# Mutating a minibinder against cytidylate kinase

The target is cytidylate kinase from Leptospiraceae.

Target sequence: MSLQSIENVIAIDGPAGSGKSTLARMIAHKLGFHYLDSGAFYRALTFALLEKFKETKEDESKFPFYTEKLADATLLEKDESEFGFSVAAIPVHCELSSTGENLMFLGERDISREIRDPEITKKIRYIAPRRAFREILNRHIREFAKTHRLVMDGRDIGTEVFPKSKFKFFLTASVEVRAKRRYDELVTKGFKADLNHIKEEIVARDESDTTRTVAPLKQASDAILIDTSTLDTETVLNTILSKVSPSGQI

Starting binder sequence: MKYKITEDEIEALFFLDDDDDDNDYYIIEFLDYILDRIGAKGKIDLSDFLDLEDLFKYLKENY

In silico complex, binder last:
Amino acid sequence: MSLQSIENVIAIDGPAGSGKSTLARMIAHKLGFHYLDSGAFYRALTFALLEKFKETKEDESKFPFYTEKLADATLLEKDESEFGFSVAAIPVHCELSSTGENLMFLGERDISREIRDPEITKKIRYIAPRRAFREILNRHIREFAKTHRLVMDGRDIGTEVFPKSKFKFFLTASVEVRAKRRYDELVTKGFKADLNHIKEEIVARDESDTTRTVAPLKQASDAILIDTSTLDTETVLNTILSKVSPSGQI
Amino acid sequence: MKYKITEDEIEALFFLDDDDDDNDYYIIEFLDYILDRIGAKGKIDLSDFLDLEDLFKYLKENY
């Protein structure tokens, strides 16, 4: 099997509070795979589109409308004629440092620090939910996967981003366990927290994640379900490692 | 005052909090940025609040 195949991606999907990001990073470290933060791609596109928007010299309050119209035009393949550029042609890509860090580029420019700017954090909500932009970035992510062994976590990695991956996992935990994990996080951050309030929020979020039109939370039919409610992180890690490398060899 | 918390900032934080577990680092960084901008840095004890929503209600009323 070629290491350049998109079949080499390990997809870890699951609801909020399932521990998927921590686990994905641990798997990547253990296997010598690269953990890919898809959010960095969305931040890079947000940076690029904000630069394009600033060229219009419009007031910042117009950015949400600008992105809405650009997304519509992009779906209709009218973005170049109406806006003067193709969103699909924007040269967002990822490189790996010698230590395996995600470095994000816009063409030859390293923008890894710029995508952390508070302005990007403020604007990303106008970019990330748009189907047009998600489809374009998924193509960029798939191209990156042709030359790298990746671990990715999310809600739609195994269903939308890498539907043909051979290694798909869906992490779940009871509402009670996820609420306790979130409670402990809030207390660690310094908040009072309220377990019952958190449980209500998790139930509402689960409903929203599973019913949304773009990138719904859904277990891929070929994903291995792992209920983490009574398992520690090491046990979950070893379970996944055994499935992707039955001999235990990396 | 010119340094009030804005609805855009509140919406941005709720978007990150709702989107993914992995956003905690961005949430903390952006909250720190907001508190500094509105002059509340060092004046806020998070233990007085249940969560971000509770904190924002207070900030809207007082900053």

All structures and outcomes here are computational predictions, and none comes from an assay.

## Variant 1: F49->Q

Applied to the starting binder, our first template, F49->Q is predicted to be very detrimental to binding. F49 sits in a binder loop, where it rests against target F191 and shares a backbone hydrogen bond with target K192. With glutamine there, no reliable bound arrangement emerges. Glutamine can offer the same backbone bond, so the likely problem is losing the aromatic ring against F191. The template keeps F49.

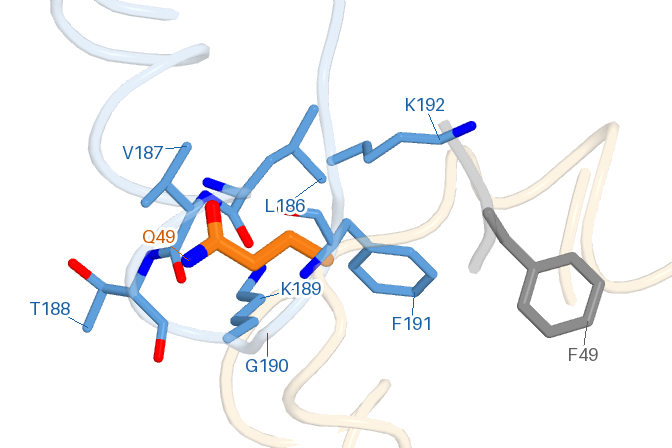
F49->Q overlaid on the template's pose near target G190, F191 and K192, with the old side chain gray, the new one orange and target residues blue. In every panel, a dashed line is a polar contact in that particular model; the text counts only contacts that most of the models share.

## Variant 2: E11->Y

Carrying E11->Y, the modelled complex appears far less stable than the template. E11, in the binder's first helix, lies against target R125 and forms a salt bridge with it. The tyrosine variant cannot be placed on the target with confidence. A bulky, neutral ring is presumably a poor substitute for a carboxylate beside this arginine, and E11 stays.

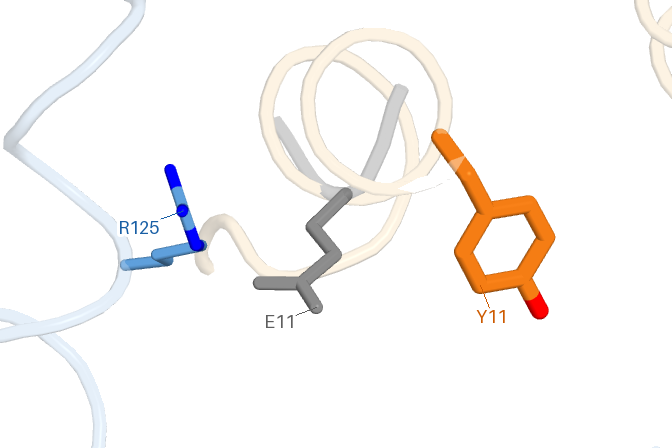
E11->Y overlaid on the template's pose, beside target R125.

## Variant 3: D20->E

Once D20->E is introduced, the predicted interaction persists essentially unaltered. Binder loop residue D20 sits close to another acid, target D153, whereas the longer glutamate makes a salt bridge with target R155. On paper that is a good trade, so the contacts don't explain the lack of a gain. The mutation is not carried forward.

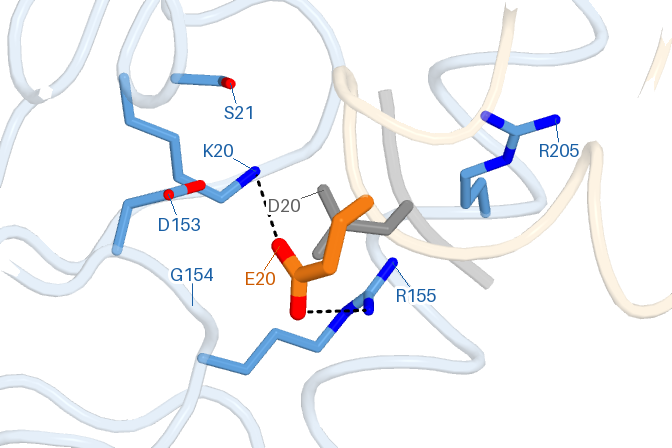
D20->E with nearby target residues, including K20, D153 and R155.

## Variant 4: L50->Y

For L50->Y, computed binding is about unchanged relative to the template. L50, in a binder loop, leans on target K192 and makes a backbone hydrogen bond with target A193. Tyrosine preserves both and adds packing against A193, while binder D48 gains a hydrogen bond to K192. The position seems to have room for a ring without profiting from one, so L50 remains.

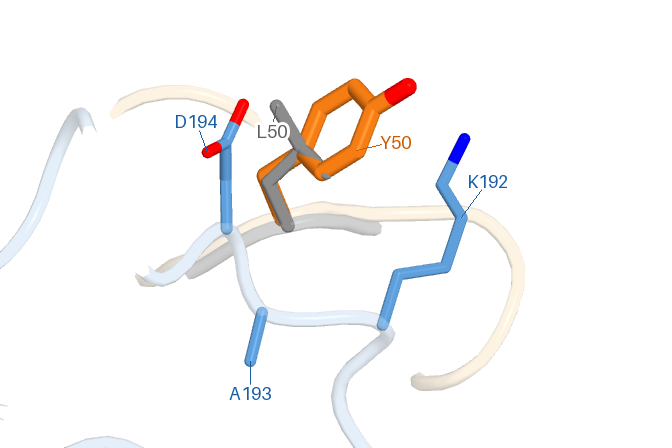
L50->Y alongside target K192, A193 and D194.

## Variant 5: D51->S

Basically, D51->S pushes predicted binding sharply upward. The aspartate in this binder loop puts a negative charge next to target E201. Serine removes that charge and hydrogen-bonds to both H197 and E201 on the target, so a repulsion has probably become an attraction.

The neighbors adjust too. The backbone bond to target A193 passes from binder L50 to F49, L50 settles against target D194, and binder E53 meets E201, while binder L46 loses touch with target G190. This variant becomes the template.

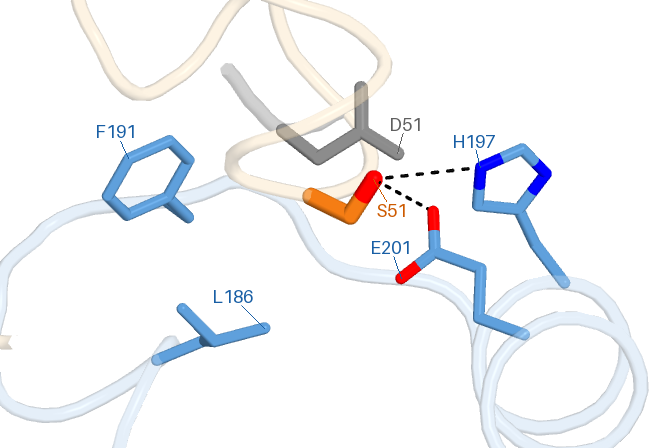
D51->S with target L186, F191, H197 and E201.

## Variant 6: D8->E

Applied to the new template, D8->E is predicted to be neutral for binding. D8, in the first binder helix, touches target K122 and holds target R125 through a salt bridge and a hydrogen bond involving the backbone. Glutamate gives up R125 for a salt bridge with target K123 and a hydrogen bond to target Y126. Either acid sits near target E60. The exchanges appear to cancel, and D8 stays.

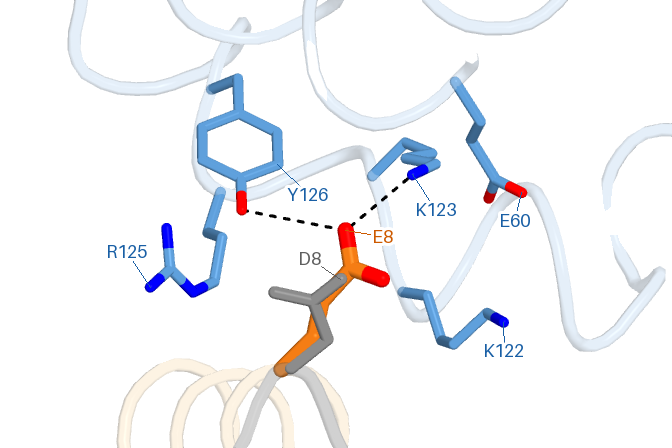
D8->E among target E60, K122, K123, R125 and Y126.

## Variant 7: A12->Y

With A12->Y, the predicted complex looks much less stable than the template. A12 tucks its methyl group from the first binder helix against target K122, and the variant has no dependable docking position. Alanine lets a helix approach very closely, so the likeliest reading is that tyrosine doesn't fit. The template keeps A12.

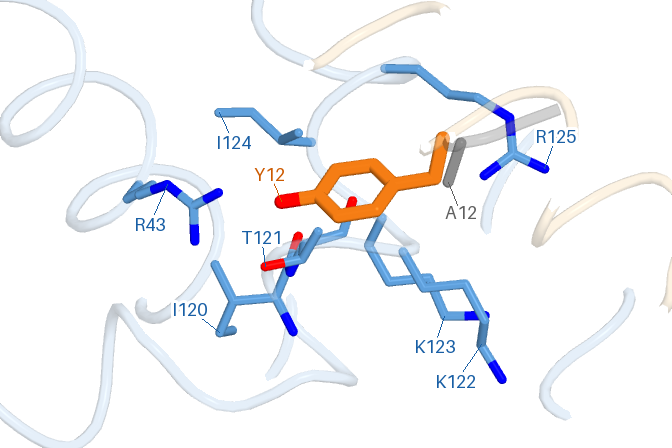
A12->Y overlaid on the template's pose, near target residues including T121, K122 and R125.

## Variant 8: Y33->L

Once Y33->L goes in, the modelled interaction weakens. Both side chains reach target P118 from the second binder helix, but binder Y25 loses its hydrogen bond to target R116 and binder E29 loses its salt bridge to the same arginine. New contacts from binder D8 to target Y126 and binder L16 to target T121 don't compensate. Aromatic rings stack well on proline, so tyrosine may seat this helix better. Y33 is retained.

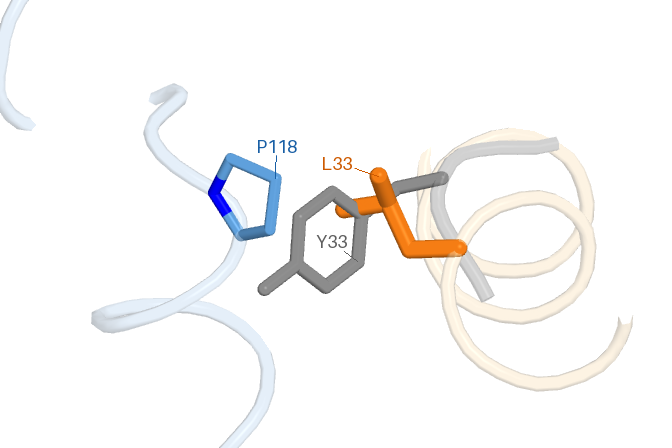
Y33->L next to target P118.

## Variant 9: Y25->E

For Y25->E, predicted binding deteriorates relative to the template. Y25, also in the second binder helix, lies along target R116 and hydrogen-bonds to it. Glutamate replaces both contacts with a salt bridge, which may be worth less than a broad ring against the arginine. Although binder L16 gains contact with target T121, binder L50 and S51 let go of target H197, and binder F49 loses its backbone bond to target A193. The mutation is dropped.

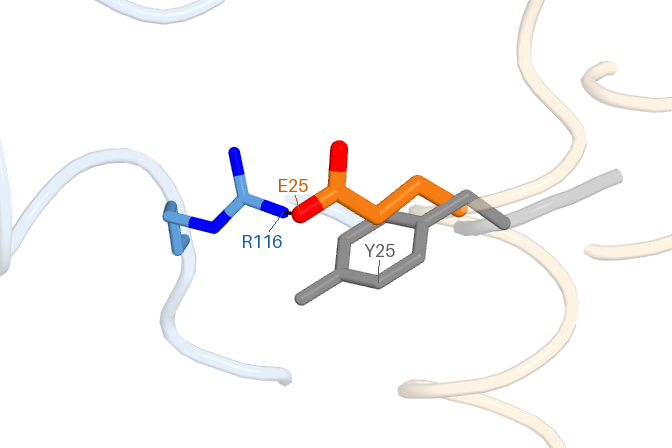
Y25->E beside target R116.

## Variant 10: E53->R

In short, E53->R moves computed binding upward. E53, in the third binder helix, presses against target E201, acid against acid. Arginine keeps the packing and removes the mismatch. No salt bridge to E201 appears, so relief from repulsion is the simplest explanation. Elsewhere, binder D8 gains a salt bridge with target K123, and binder D22 is no longer close to target D153. The template now carries S51 and R53.

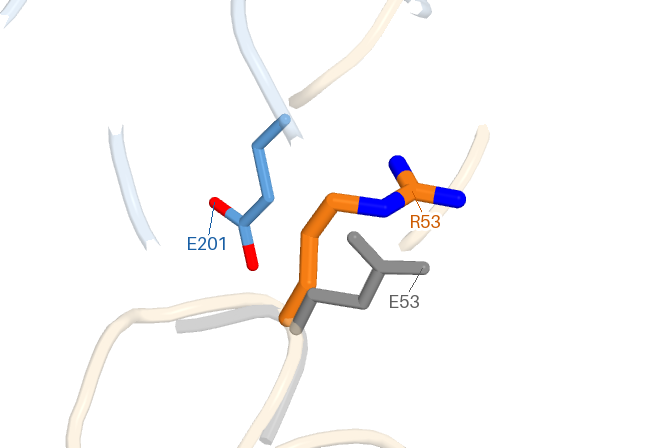
E53->R beside target E201.

## Variant 11: F14->E

In this binder, F14->E is expected to be neutral for binding. Position 14 is in the first helix, and neither side chain makes a lasting contact with the target, which probably explains why such a drastic swap is tolerated. Binder D8 loses its proximity to target E60 and its bridge to target K123, and binder E9 comes off target K122, with little net effect. F14 stays.

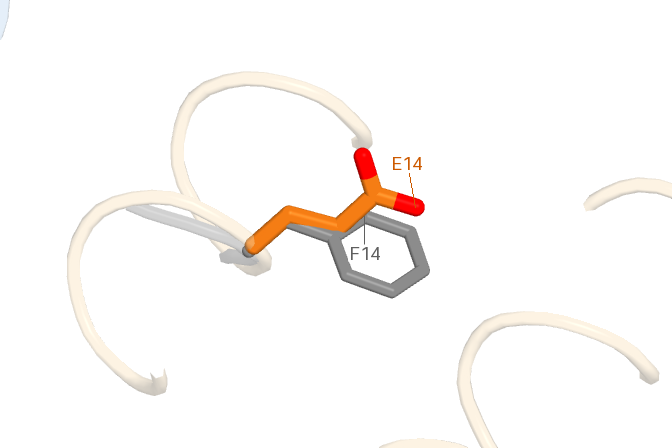
F14->E, with no target residue near enough to be drawn.

## Variant 12: F15->Q

Carrying F15->Q, the computed complex appears far less stable than the template. Unlike its neighbor in the first binder helix, F15 is well engaged, nestling against target I124, R125 and P129. Glutamine loses that patch and only grazes target R205, while binder D8 loses its bridge to target K123 and its hydrogen bond to R125. The ring looks like a hydrophobic anchor that a polar amide cannot replace, and the template keeps it.

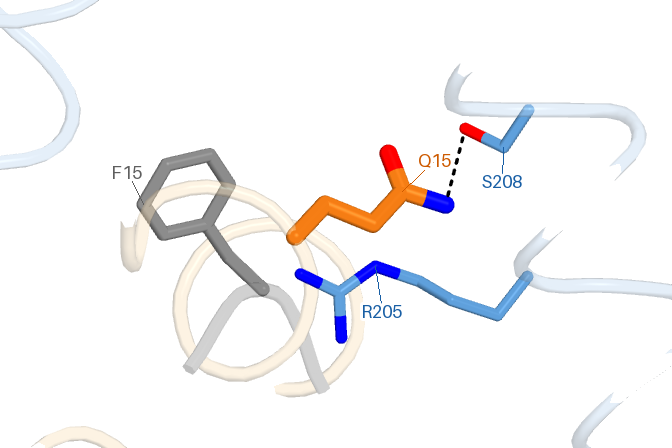
F15->Q near target R205 and S208, with the template binder overlaid on the variant's pose.

## Variant 13: D8->E

Once D8->E is introduced into the template with S51 and R53, the predicted interaction weakens greatly. Binder D8 now forms salt bridges with both K123 and R125 on the target. Glutamate makes neither, keeping only the backbone hydrogen bond with R125. Binder E11 also stops packing against R125, and binder L46 and L50 lose backbone bonds to target K192 and D194.

New polar contacts from binder E9, D18 and D19 don't make up the difference. Since this mutation is neutral in variant 6, its cost seems to depend on how the rest of the binder settles. D8 is kept.

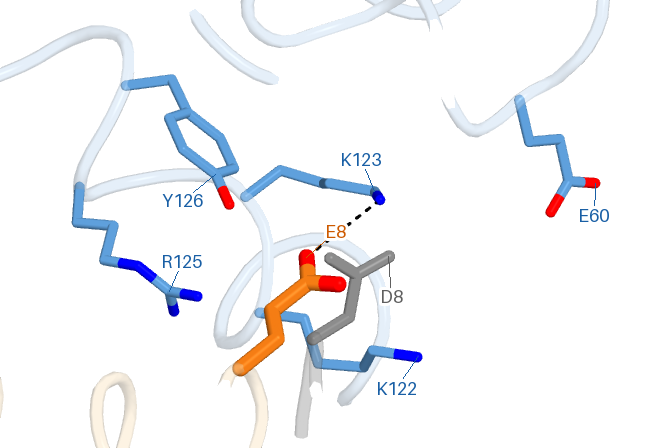
D8->E in the S51 and R53 background, with target E60, K122, K123, R125 and Y126.

## Variant 14: D19->G

With D19->G, modelled binding improves relative to the template. Binder loop residue D19 has a salt bridge and a backbone hydrogen bond with target R155, whereas glycine merely brushes target A16, G17 and R182. Binder D21 now touches target E185 and binder D17 nears target E201, both like-charge pairs.

These contacts don't explain the gain. Glycine might relax the backbone or ease charge crowding in this run of aspartates. G19 joins the template.

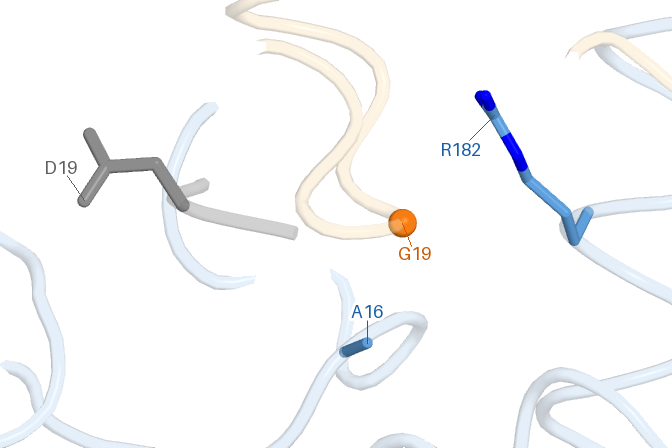
D19->G near target A16 and R182, with the preceding binder overlaid on the variant's pose.

## Variant 15: L46->H

Put simply, L46->H pushes predicted binding downward. Leucine and histidine both contact target F191 from this binder loop, but the more polar histidine is probably a poorer partner for the phenyl ring. The variant also loses the salt bridge from binder D21 to target K189 and the hydrogen bond from binder S51 to target H197. L46 stays.

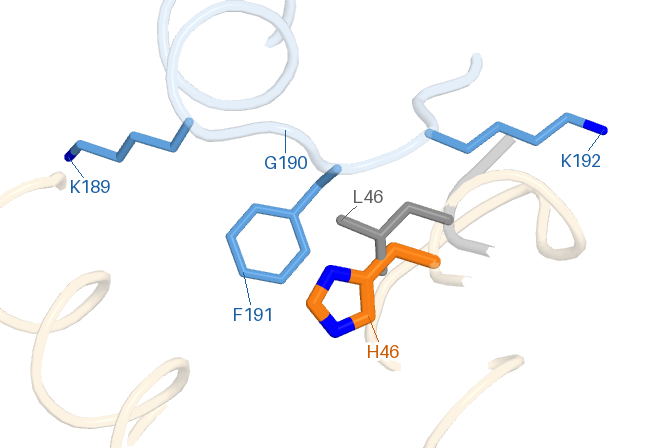
L46->H alongside target K189, G190, F191 and K192.

## Variant 16: D8->E

Applied to the template that includes G19, D8->E is predicted to be neutral for binding. As in variant 6, the binder's glutamate gives up target R125, lies against target K122 and K123, bridges to K123 and hydrogen-bonds to target Y126. Those alternative contacts are absent in variant 13, which may be why only that background suffers. The template is unchanged.

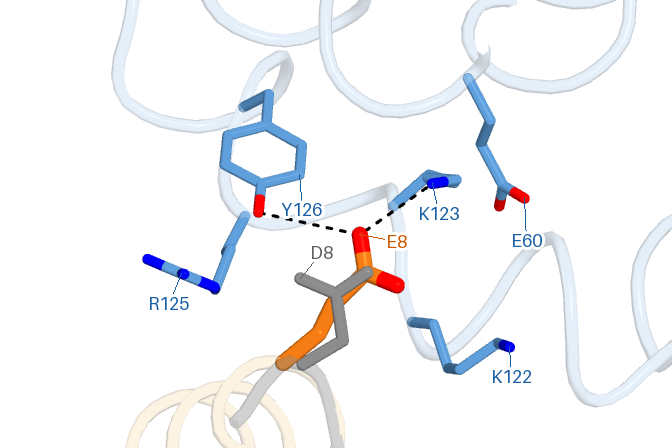
D8->E in the G19 background, with target E60, K122, K123, R125 and Y126.

## The final design

The best design overall is variant 14, which combines D19->G, D51->S and E53->R and is predicted to bind far better than the start.

Final binder sequence: MKYKITEDEIEALFFLDDGDDDNDYYIIEFLDYILDRIGAKGKIDLSDFLSLRDLFKYLKENY

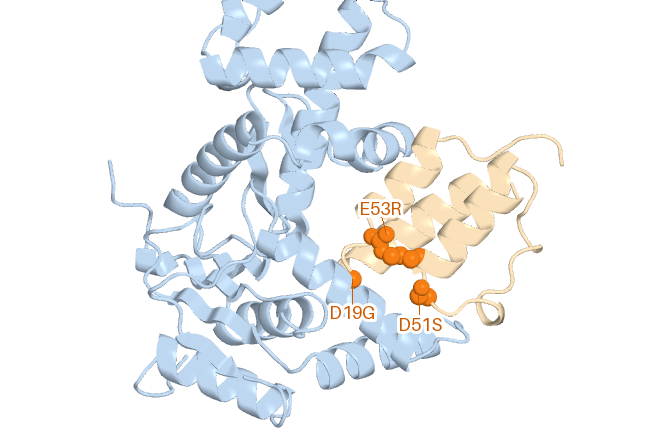
The whole final complex, with the target pale blue, the binder pale orange and side chains that differ from the start as orange spheres.

## What this target wants from a binder

The predictions favor nonpolar side chains at two anchor points: binder F15 against target I124, R125 and P129, and binder L46 and F49 against target F191. Polar replacements fare worse at all three positions. The first binder helix also does best with a small residue at 12 and an acid at 11, facing target R125. Aspartate is the safer acid at 8, since glutamate only ever matches it or falls well short.

On the second binder helix, tyrosine is favored over glutamate at 25 and over leucine at 33, opposite target R116 and P118 respectively. Near target E201, the predictions favor a small, neutral hydrogen-bonding residue at binder position 51 and arginine at 53. Glycine is preferred to aspartate at binder position 19, while 14, 20 and 50 tolerate the one substitution tried at each.

For predicted binding, avoid acids at 51 and 53, bulk at 12, and polar swaps at the anchors. Don't assume a new salt bridge will pay off, either, because the ones made by binder E20 and E25 bring no computed gain.